Reading a nanobody interface on a DUF493 protein

The surface this nanobody covers combines helical faces, where charged side chains lie among aromatic and aliphatic ones, with the loop that ends the target's chain. The target is a DUF493 domain-containing protein from Bacteroidota, possibly just one domain of it. Every structure and outcome here is a computer prediction, and no binding has been measured.

Target sequence: MNYQEDKDKFKELLNEEYSWPARYTFKFIVKSEYQSEVEGLFKDKVEIVIKPSSGDKYVSVSIFAQMQSADDILAIYDAATTIQGIISL

Starting nanobody: QVQLQESGGGLVQAGGSLRLSCAASGHIFFNYIMGWFRQAPGKEREFVGAISQLEGYTSYADSVKDRFTISRDNAKNTVYLEMNNLKPEDTAVYYCAAQSSIFANLDTFRLSLYWGQGTQVTVSS

Predicted structure:
Amino acid sequence: MNYQEDKDKFKELLNEEYSWPARYTFKFIVKSEYQSEVEGLFKDKVEIVIKPSSGDKYVSVSIFAQMQSADDILAIYDAATTIQGIISL
Amino acid sequence: QVQLQESGGGLVQAGGSLRLSCAASGHIFFNYIMGWFRQAPGKEREFVGAISQLEGYTSYADSVKDRFTISRDNAKNTVYLEMNNLKPEDTAVYYCAAQSSIFANLDTFRLSLYWGQGTQVTVSS
């Protein structure tokens, strides 16, 4: 179970790469029925692009957001893990 | 702990083809987005391409589009880079890289957590 170790390493890489606030792009694949749960991960208005994936069963949700910190990005990924079958790209 | 091992590098004539392999640690393979970077002498390391844990989701640098193909074999825990129509400017050390699937992002694959040691590809004219 390397999740926390990988998360700590990624936080360091984010802080090295970005000066906050910064624009960050999320991309998730979910079954169509979970699209609104993905959109609900974001409290503020964000730019979202939805595209079909694997016919009618899945959608690709791309979110373009201004992020205030690495911790805010990681919190989105943490919350995303609760959505059944979600895949980050 | 994730470990990556590249192989398949070597010397090839311009116009030729080569396939690189990157073997990854067993049970972790499907939890990671995998891909390739390269570094030529005196140049910065550049993105080549990546493949997500989902079949069909790939990203490539413009310089290699239509010539290079990334694929994965889950049974062997291996990612491949098929390089066709090779040119002298493709000469570089090629590195395999991996990023956690939970916060994976093809557009920012440069923030990969794990790297292989590299394999040399030399394209002669």

Numbering runs sequentially along each chain, without an antibody scheme. The binder's CDR3 loop supplies most of the starting contacts. Each round alters the baseline, meaning the best design so far.

Binder Ser100, in CDR3, only grazes target Asp6. Does Ser100 to Arg make a weaker or stronger partner? Stronger, the prediction says. Arginine forms a salt bridge with Asp6, packs against it and target Tyr3, and hydrogen-bonds to the target's Met1 backbone. Its reach and positive charge probably suit this acidic spot. Arg100 joins the baseline.

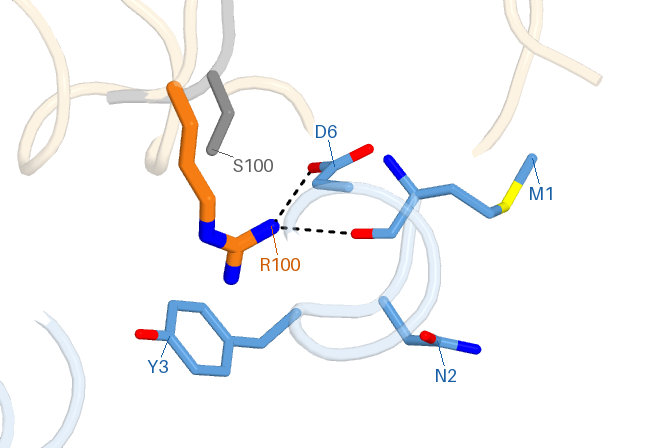
Ser100 to Arg near target Met1, Asn2, Tyr3 and Asp6, with the old side chain gray, the new one orange and target residues blue. The close-ups each come from a single predicted structure, whose polar contacts are dashed; the text goes by what most predictions agree on, which may be fewer bonds.

Binder Ala104, in CDR3, brushes target Lys27 and Ser88. Would an Ala104 to Gly variant outcompete the baseline? No, it is expected to lose. Glycine gains a backbone hydrogen bond to Ser88, but binder Ser101 loses its own. With these neighbors, the added flexibility may unsettle the loop.

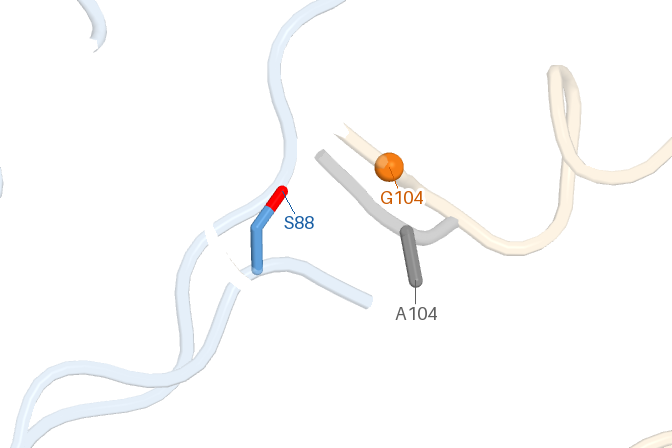
Ala104 to Gly beside target Ser88.

Binder Arg100 engages target Met1, Tyr3 and Asp6. Would Arg100 to Tyr hurt binding? Yes, it is predicted to hurt badly. The ring packs on target Asn2 and Tyr3, but the salt bridge and the hydrogen bond to Met1 disappear. Bulk alone apparently cannot stand in for the charge, so arginine stays.

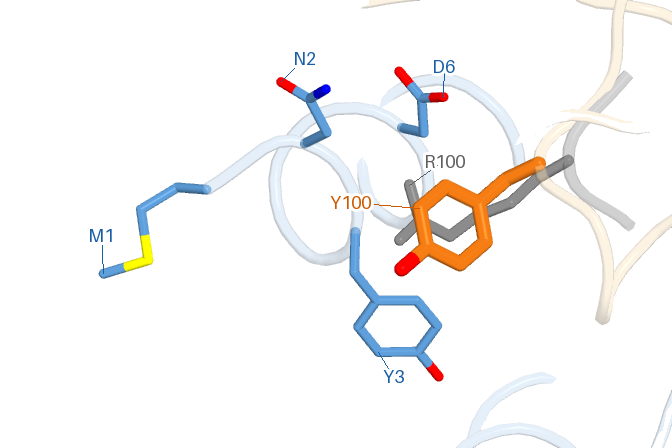
Arg100 to Tyr near target Met1, Asn2, Tyr3 and Asp6.

Binder Ile102, in CDR3, rests against target Ile86. Is the Ile102 to Asn variant a weaker or stronger partner? Weaker, as modelled. Asparagine only skims target Tyr3, Tyr77, Thr81 and Ser88. A polar amide is probably a poor substitute for hydrocarbon in this largely nonpolar patch.

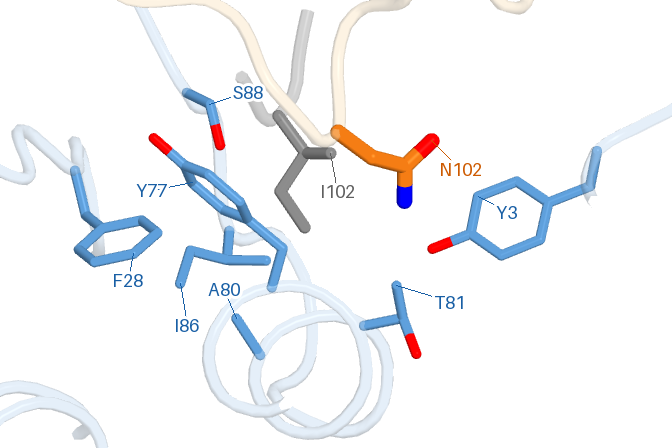
Ile102 to Asn among target Tyr3, Tyr77, Thr81, Ile86 and Ser88.

Binder Leu113, in CDR3, packs on Asp6, Lys9 and Phe10 of the target's first helix. Would Leu113 to His beat the baseline? No, it is predicted to lose heavily. Histidine keeps only Lys9, suggesting that a flat, polar ring fits this helical face poorly.

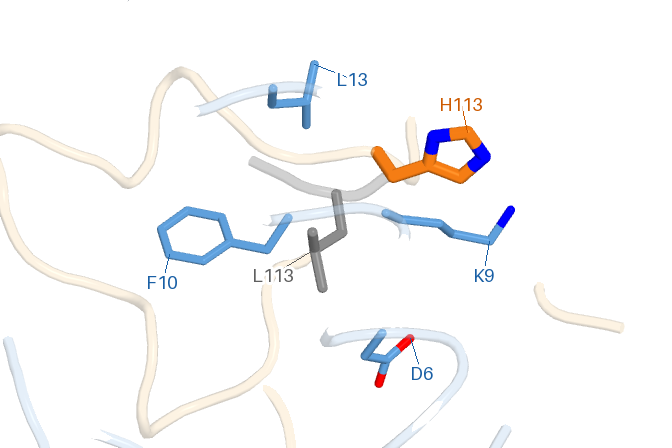
Leu113 to His near target Asp6, Lys9, Phe10 and Leu13.

Binder Ser101, in CDR3, has a backbone hydrogen bond with target Ser88. Would Ser101 to Asn loosen the binder's hold? Yes, in the prediction it does. That bond survives, but binder Ile33 slips off Ser88 and binder Tyr114 off target Lys9. The larger side chain may shift the loop.

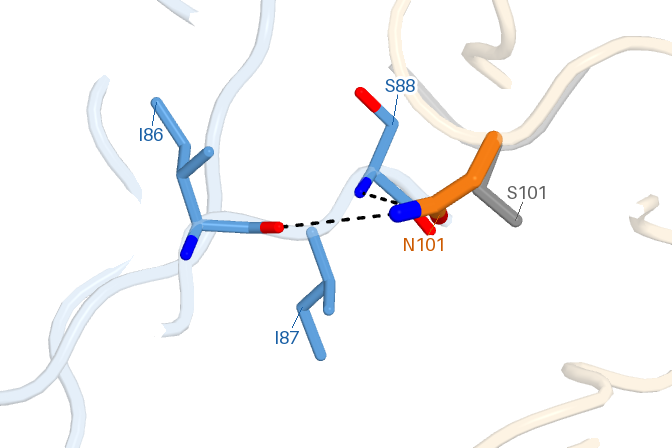
Ser101 to Asn beside target Ile86, Ile87 and Ser88.

Binder Leu113 still lies against target Asp6, Lys9 and Phe10. Does Leu113 to Tyr give a weaker or stronger partner? Much weaker, by computation. Tyrosine packs on Lys9, Phe10 and target Leu13 but leaves Asp6. It has ample contact, so the problem may be its shape.

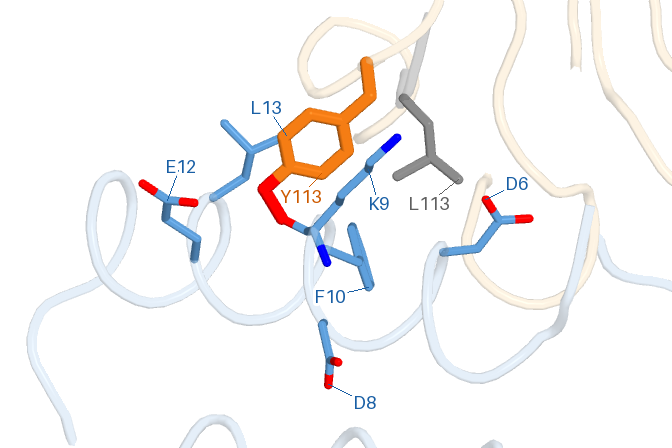
Leu113 to Tyr near target Asp6, Lys9, Phe10 and Leu13.

Would Leu113 to Ala, which shortens the side chain facing those same target residues, outcompete the baseline? No, it is expected to fall far behind. Alanine makes no lasting contact with the target. With both rings and a methyl group faring badly, leucine's size and branching seem to matter.

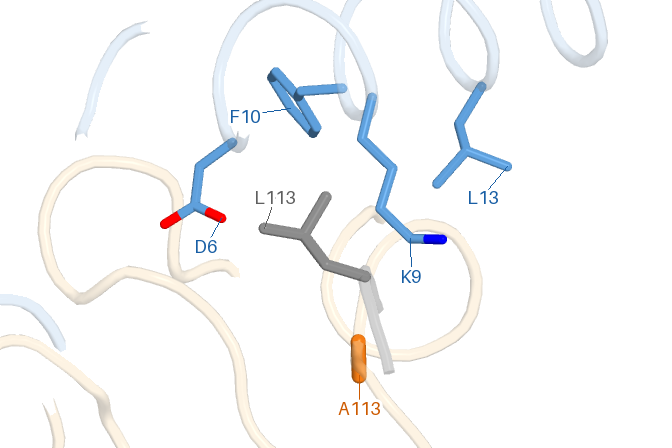
Leu113 to Ala near target Asp6, Lys9, Phe10 and Leu13.

Binder Ile102 remains against target Ile86. Would Ile102 to Lys harm binding? Yes, severely, according to the prediction. The variant settles into no reliable bound arrangement, so its contacts are unknown. Burying a charge in this patch could be costly, which agrees with the asparagine result.

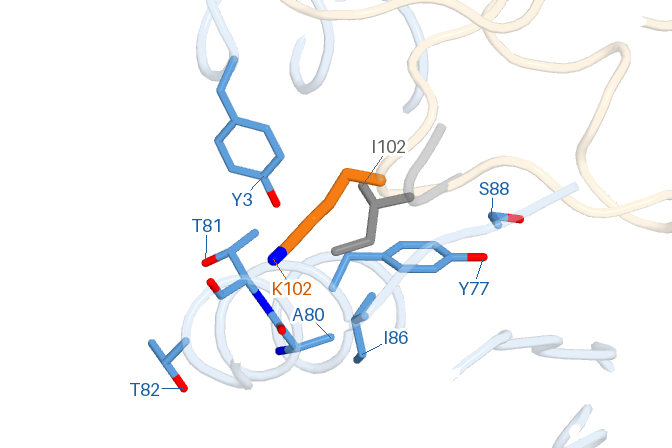
Ile102 to Lys, laid onto the earlier design's pose, near target Tyr77, Ala80, Thr81 and Ile86.

Binder Glu55, in CDR2, just reaches target Ile87. Is the Glu55 to Met variant weaker or stronger? Far weaker, the modelling suggests. Again no trustworthy pose emerges, and the faint original contact does not explain so large a drop.

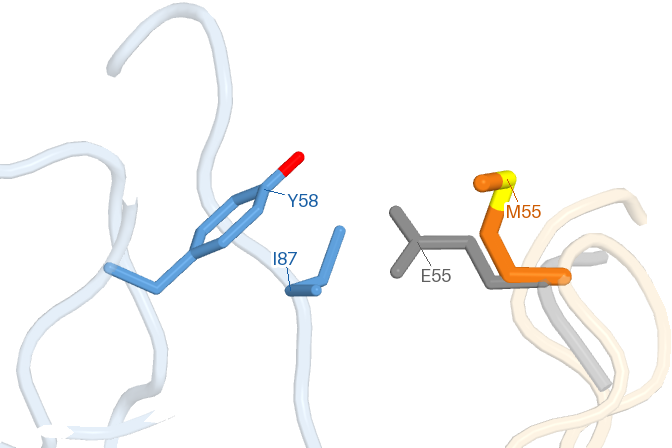
Glu55 to Met, laid onto the earlier design's pose, near target Tyr58 and Ile87.

In the binder's CDR3, Leu106 has no stable target contact and Ser112 grazes target Leu13. Would Leu106 to Trp together with Ser112 to Tyr outcompete the baseline? Yes, it is predicted to win. Tryptophan packs on target Leu89 and hydrogen-bonds to the target's Ser88 backbone, while tyrosine still only grazes Leu13. Binder Asn105 also gains a hydrogen bond to target Tyr24. An indole offers both a broad surface and a hydrogen-bond donor, which may suit the target's tail, but neither replacement is tested alone. Both enter the baseline.

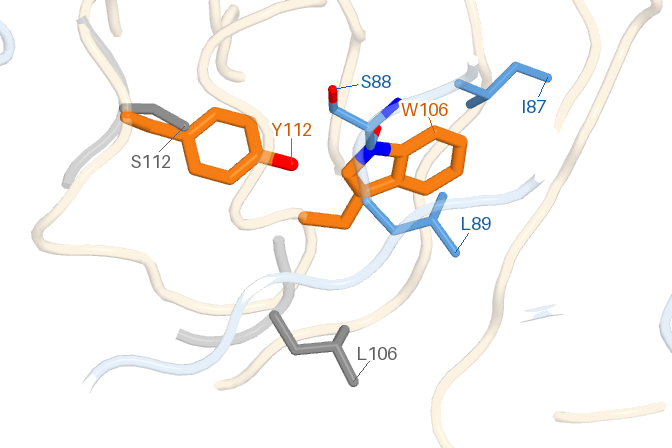
Leu106 to Trp and Ser112 to Tyr, with the old binder laid onto the new pose and target Ile87, Ser88 and Leu89 drawn.

Binder Phe103, in CDR3, nestles among target Tyr3, Asp6, Lys7, Phe10 and Leu74. Would Phe103 to Tyr hurt the interaction? Yes, it is computed to weaken it. Tyrosine hydrogen-bonds to target Tyr3 and Asp78 and adds packing on Tyr77 and Asp78, but leaves Asp6. The new bonds may not repay the cost of stripping water from a hydroxyl.

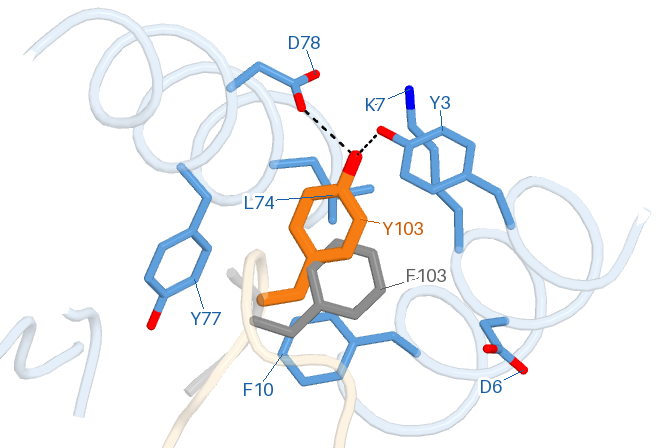
Phe103 to Tyr among target Tyr3, Phe10, Leu74, Tyr77 and Asp78.

Binder Ala104 now packs on target Ser88 and Leu89, while binder Leu113 covers target Asp6, Lys9 and Phe10 and has a backbone hydrogen bond with Lys9. Does combining Ala104 to Gly with Leu113 to Ala give a weaker or stronger partner? Weaker, it is predicted. Both new residues touch the target only lightly, and binder Tyr32 loses its hydrogen bond to Asp6. Lost packing on the helix is a plausible cause, though this pair alone cannot assign blame.

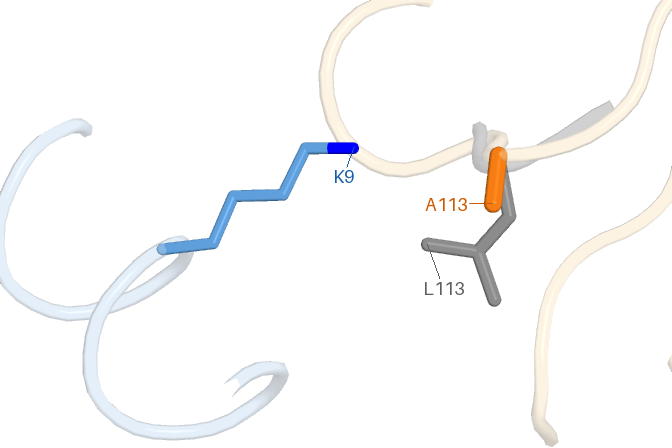
Leu113 to Ala beside target Lys9, with the old binder laid onto the new pose.

Would Ala104 to Gly by itself, removing the methyl group that meets target Ser88 and Leu89, outcompete the present baseline? Yes, it is expected to. Glycine makes little contact, but binder Ile102 gains packing on target Ala80. This replacement lost before Trp106 and Tyr112 arrived, so extra backbone freedom may help only in the altered loop. The result also points to Leu113 to Ala as the previous round's liability. Gly104 is carried forward.

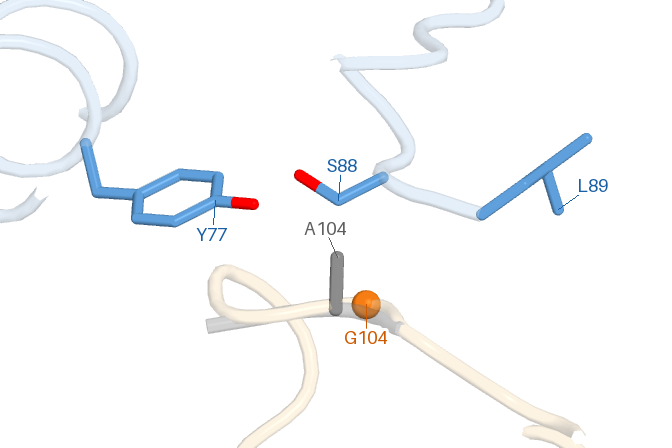
Ala104 to Gly near target Tyr77, Ser88 and Leu89.

Binder Glu55 now packs on target Ile87. Would Glu55 to Asn impair binding? No, the predicted effect is negligible. Asparagine merely brushes Ile87, so neither that packing nor the negative charge seems essential. Glutamate stays.

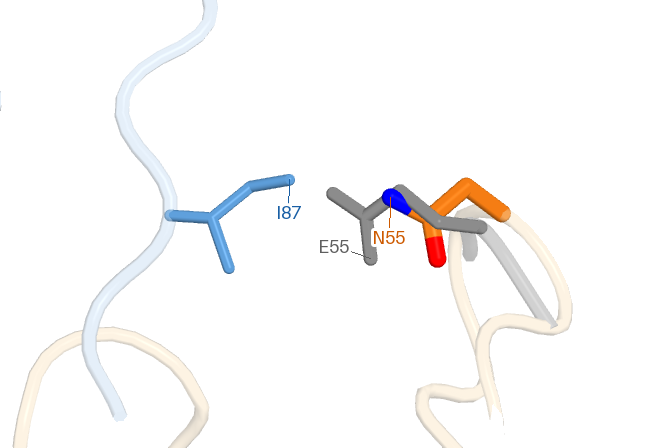
Glu55 to Asn beside target Ile87.

Binder Tyr114, in CDR3, packs on target Met1, Asp6 and Lys9 and hydrogen-bonds to Asp6. Is the Tyr114 to Leu variant weaker or stronger? Neither, as modelled. Leucine retains only a faint touch on Met1. Tyrosine's contacts may add little because binder Tyr32 and Arg100 already engage Asp6. The baseline is unchanged.

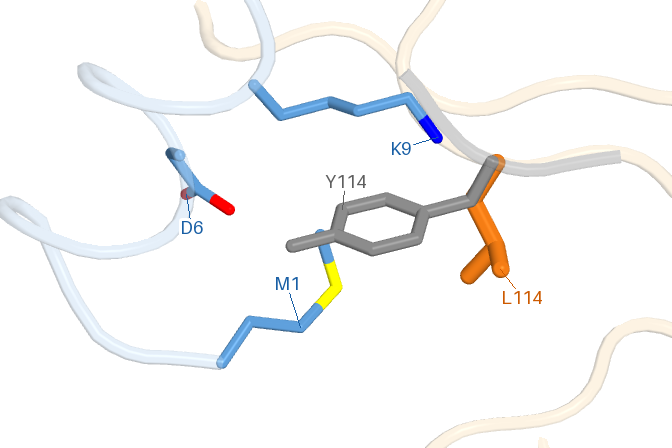
Tyr114 to Leu near target Met1, Asp6 and Lys9.

Binder Phe103 now contacts target Tyr3, Asp6, Lys7, Phe10, Leu74 and Tyr77, with a backbone hydrogen bond to Tyr77. Would Phe103 to Trp outcompete the baseline? Probably not; the predictions are evenly matched. Tryptophan keeps all these contacts, though binder Ile102 loses target Tyr77 and Ala80. The pocket seems to accept a larger ring without rewarding it, and phenylalanine remains.

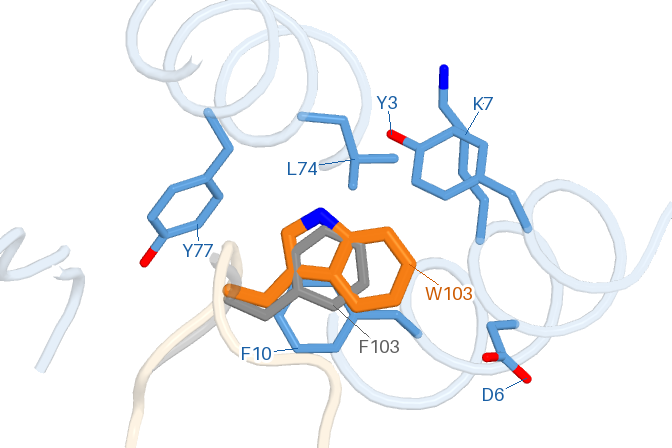
Phe103 to Trp among target Tyr3, Asp6, Lys7, Phe10, Leu74 and Tyr77.

The best design overall carries Ser100 to Arg, Ala104 to Gly, Leu106 to Trp and Ser112 to Tyr. It is predicted to bind far better than the start, with a confidently modelled interface.

Final nanobody: QVQLQESGGGLVQAGGSLRLSCAASGHIFFNYIMGWFRQAPGKEREFVGAISQLEGYTSYADSVKDRFTISRDNAKNTVYLEMNNLKPEDTAVYYCAAQRSIFGNWDTFRLYLYWGQGTQVTVSS

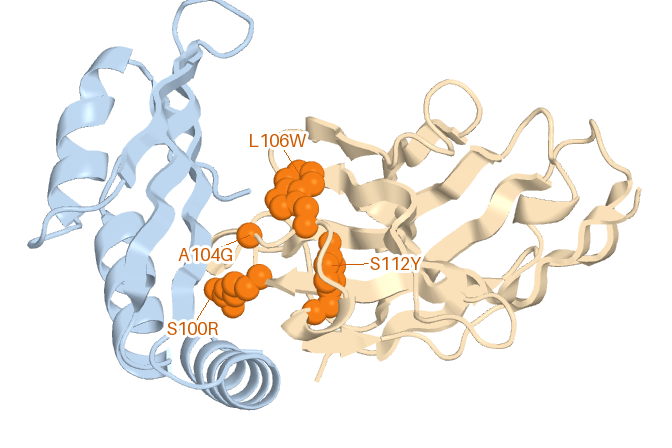
The whole final complex, with the target pale blue, the binder pale orange and side chains that differ from the start as orange spheres.

The predictions favor a binder whose CDR3 holds both the target's helices and its tail. On the helices, they favor arginine at binder position 100 to pair with target Asp6, leucine at 113 against target Phe10, nonpolar isoleucine at 102, and phenylalanine or tryptophan at 103. At the tail, they favor Trp106 against target Ser88 and Leu89, introduced together with Tyr112, and glycine at 104 only once that pair is present. Binder Tyr32, Asn105, Arg110 and Leu111 also make contacts but are never varied.

The predictions disfavor polar or charged residues at binder position 102, rings or alanine at 113, tyrosine at 100 or 103, asparagine at 101 and methionine at 55. Asparagine at 55 and leucine at 114 are tolerated without a computed gain.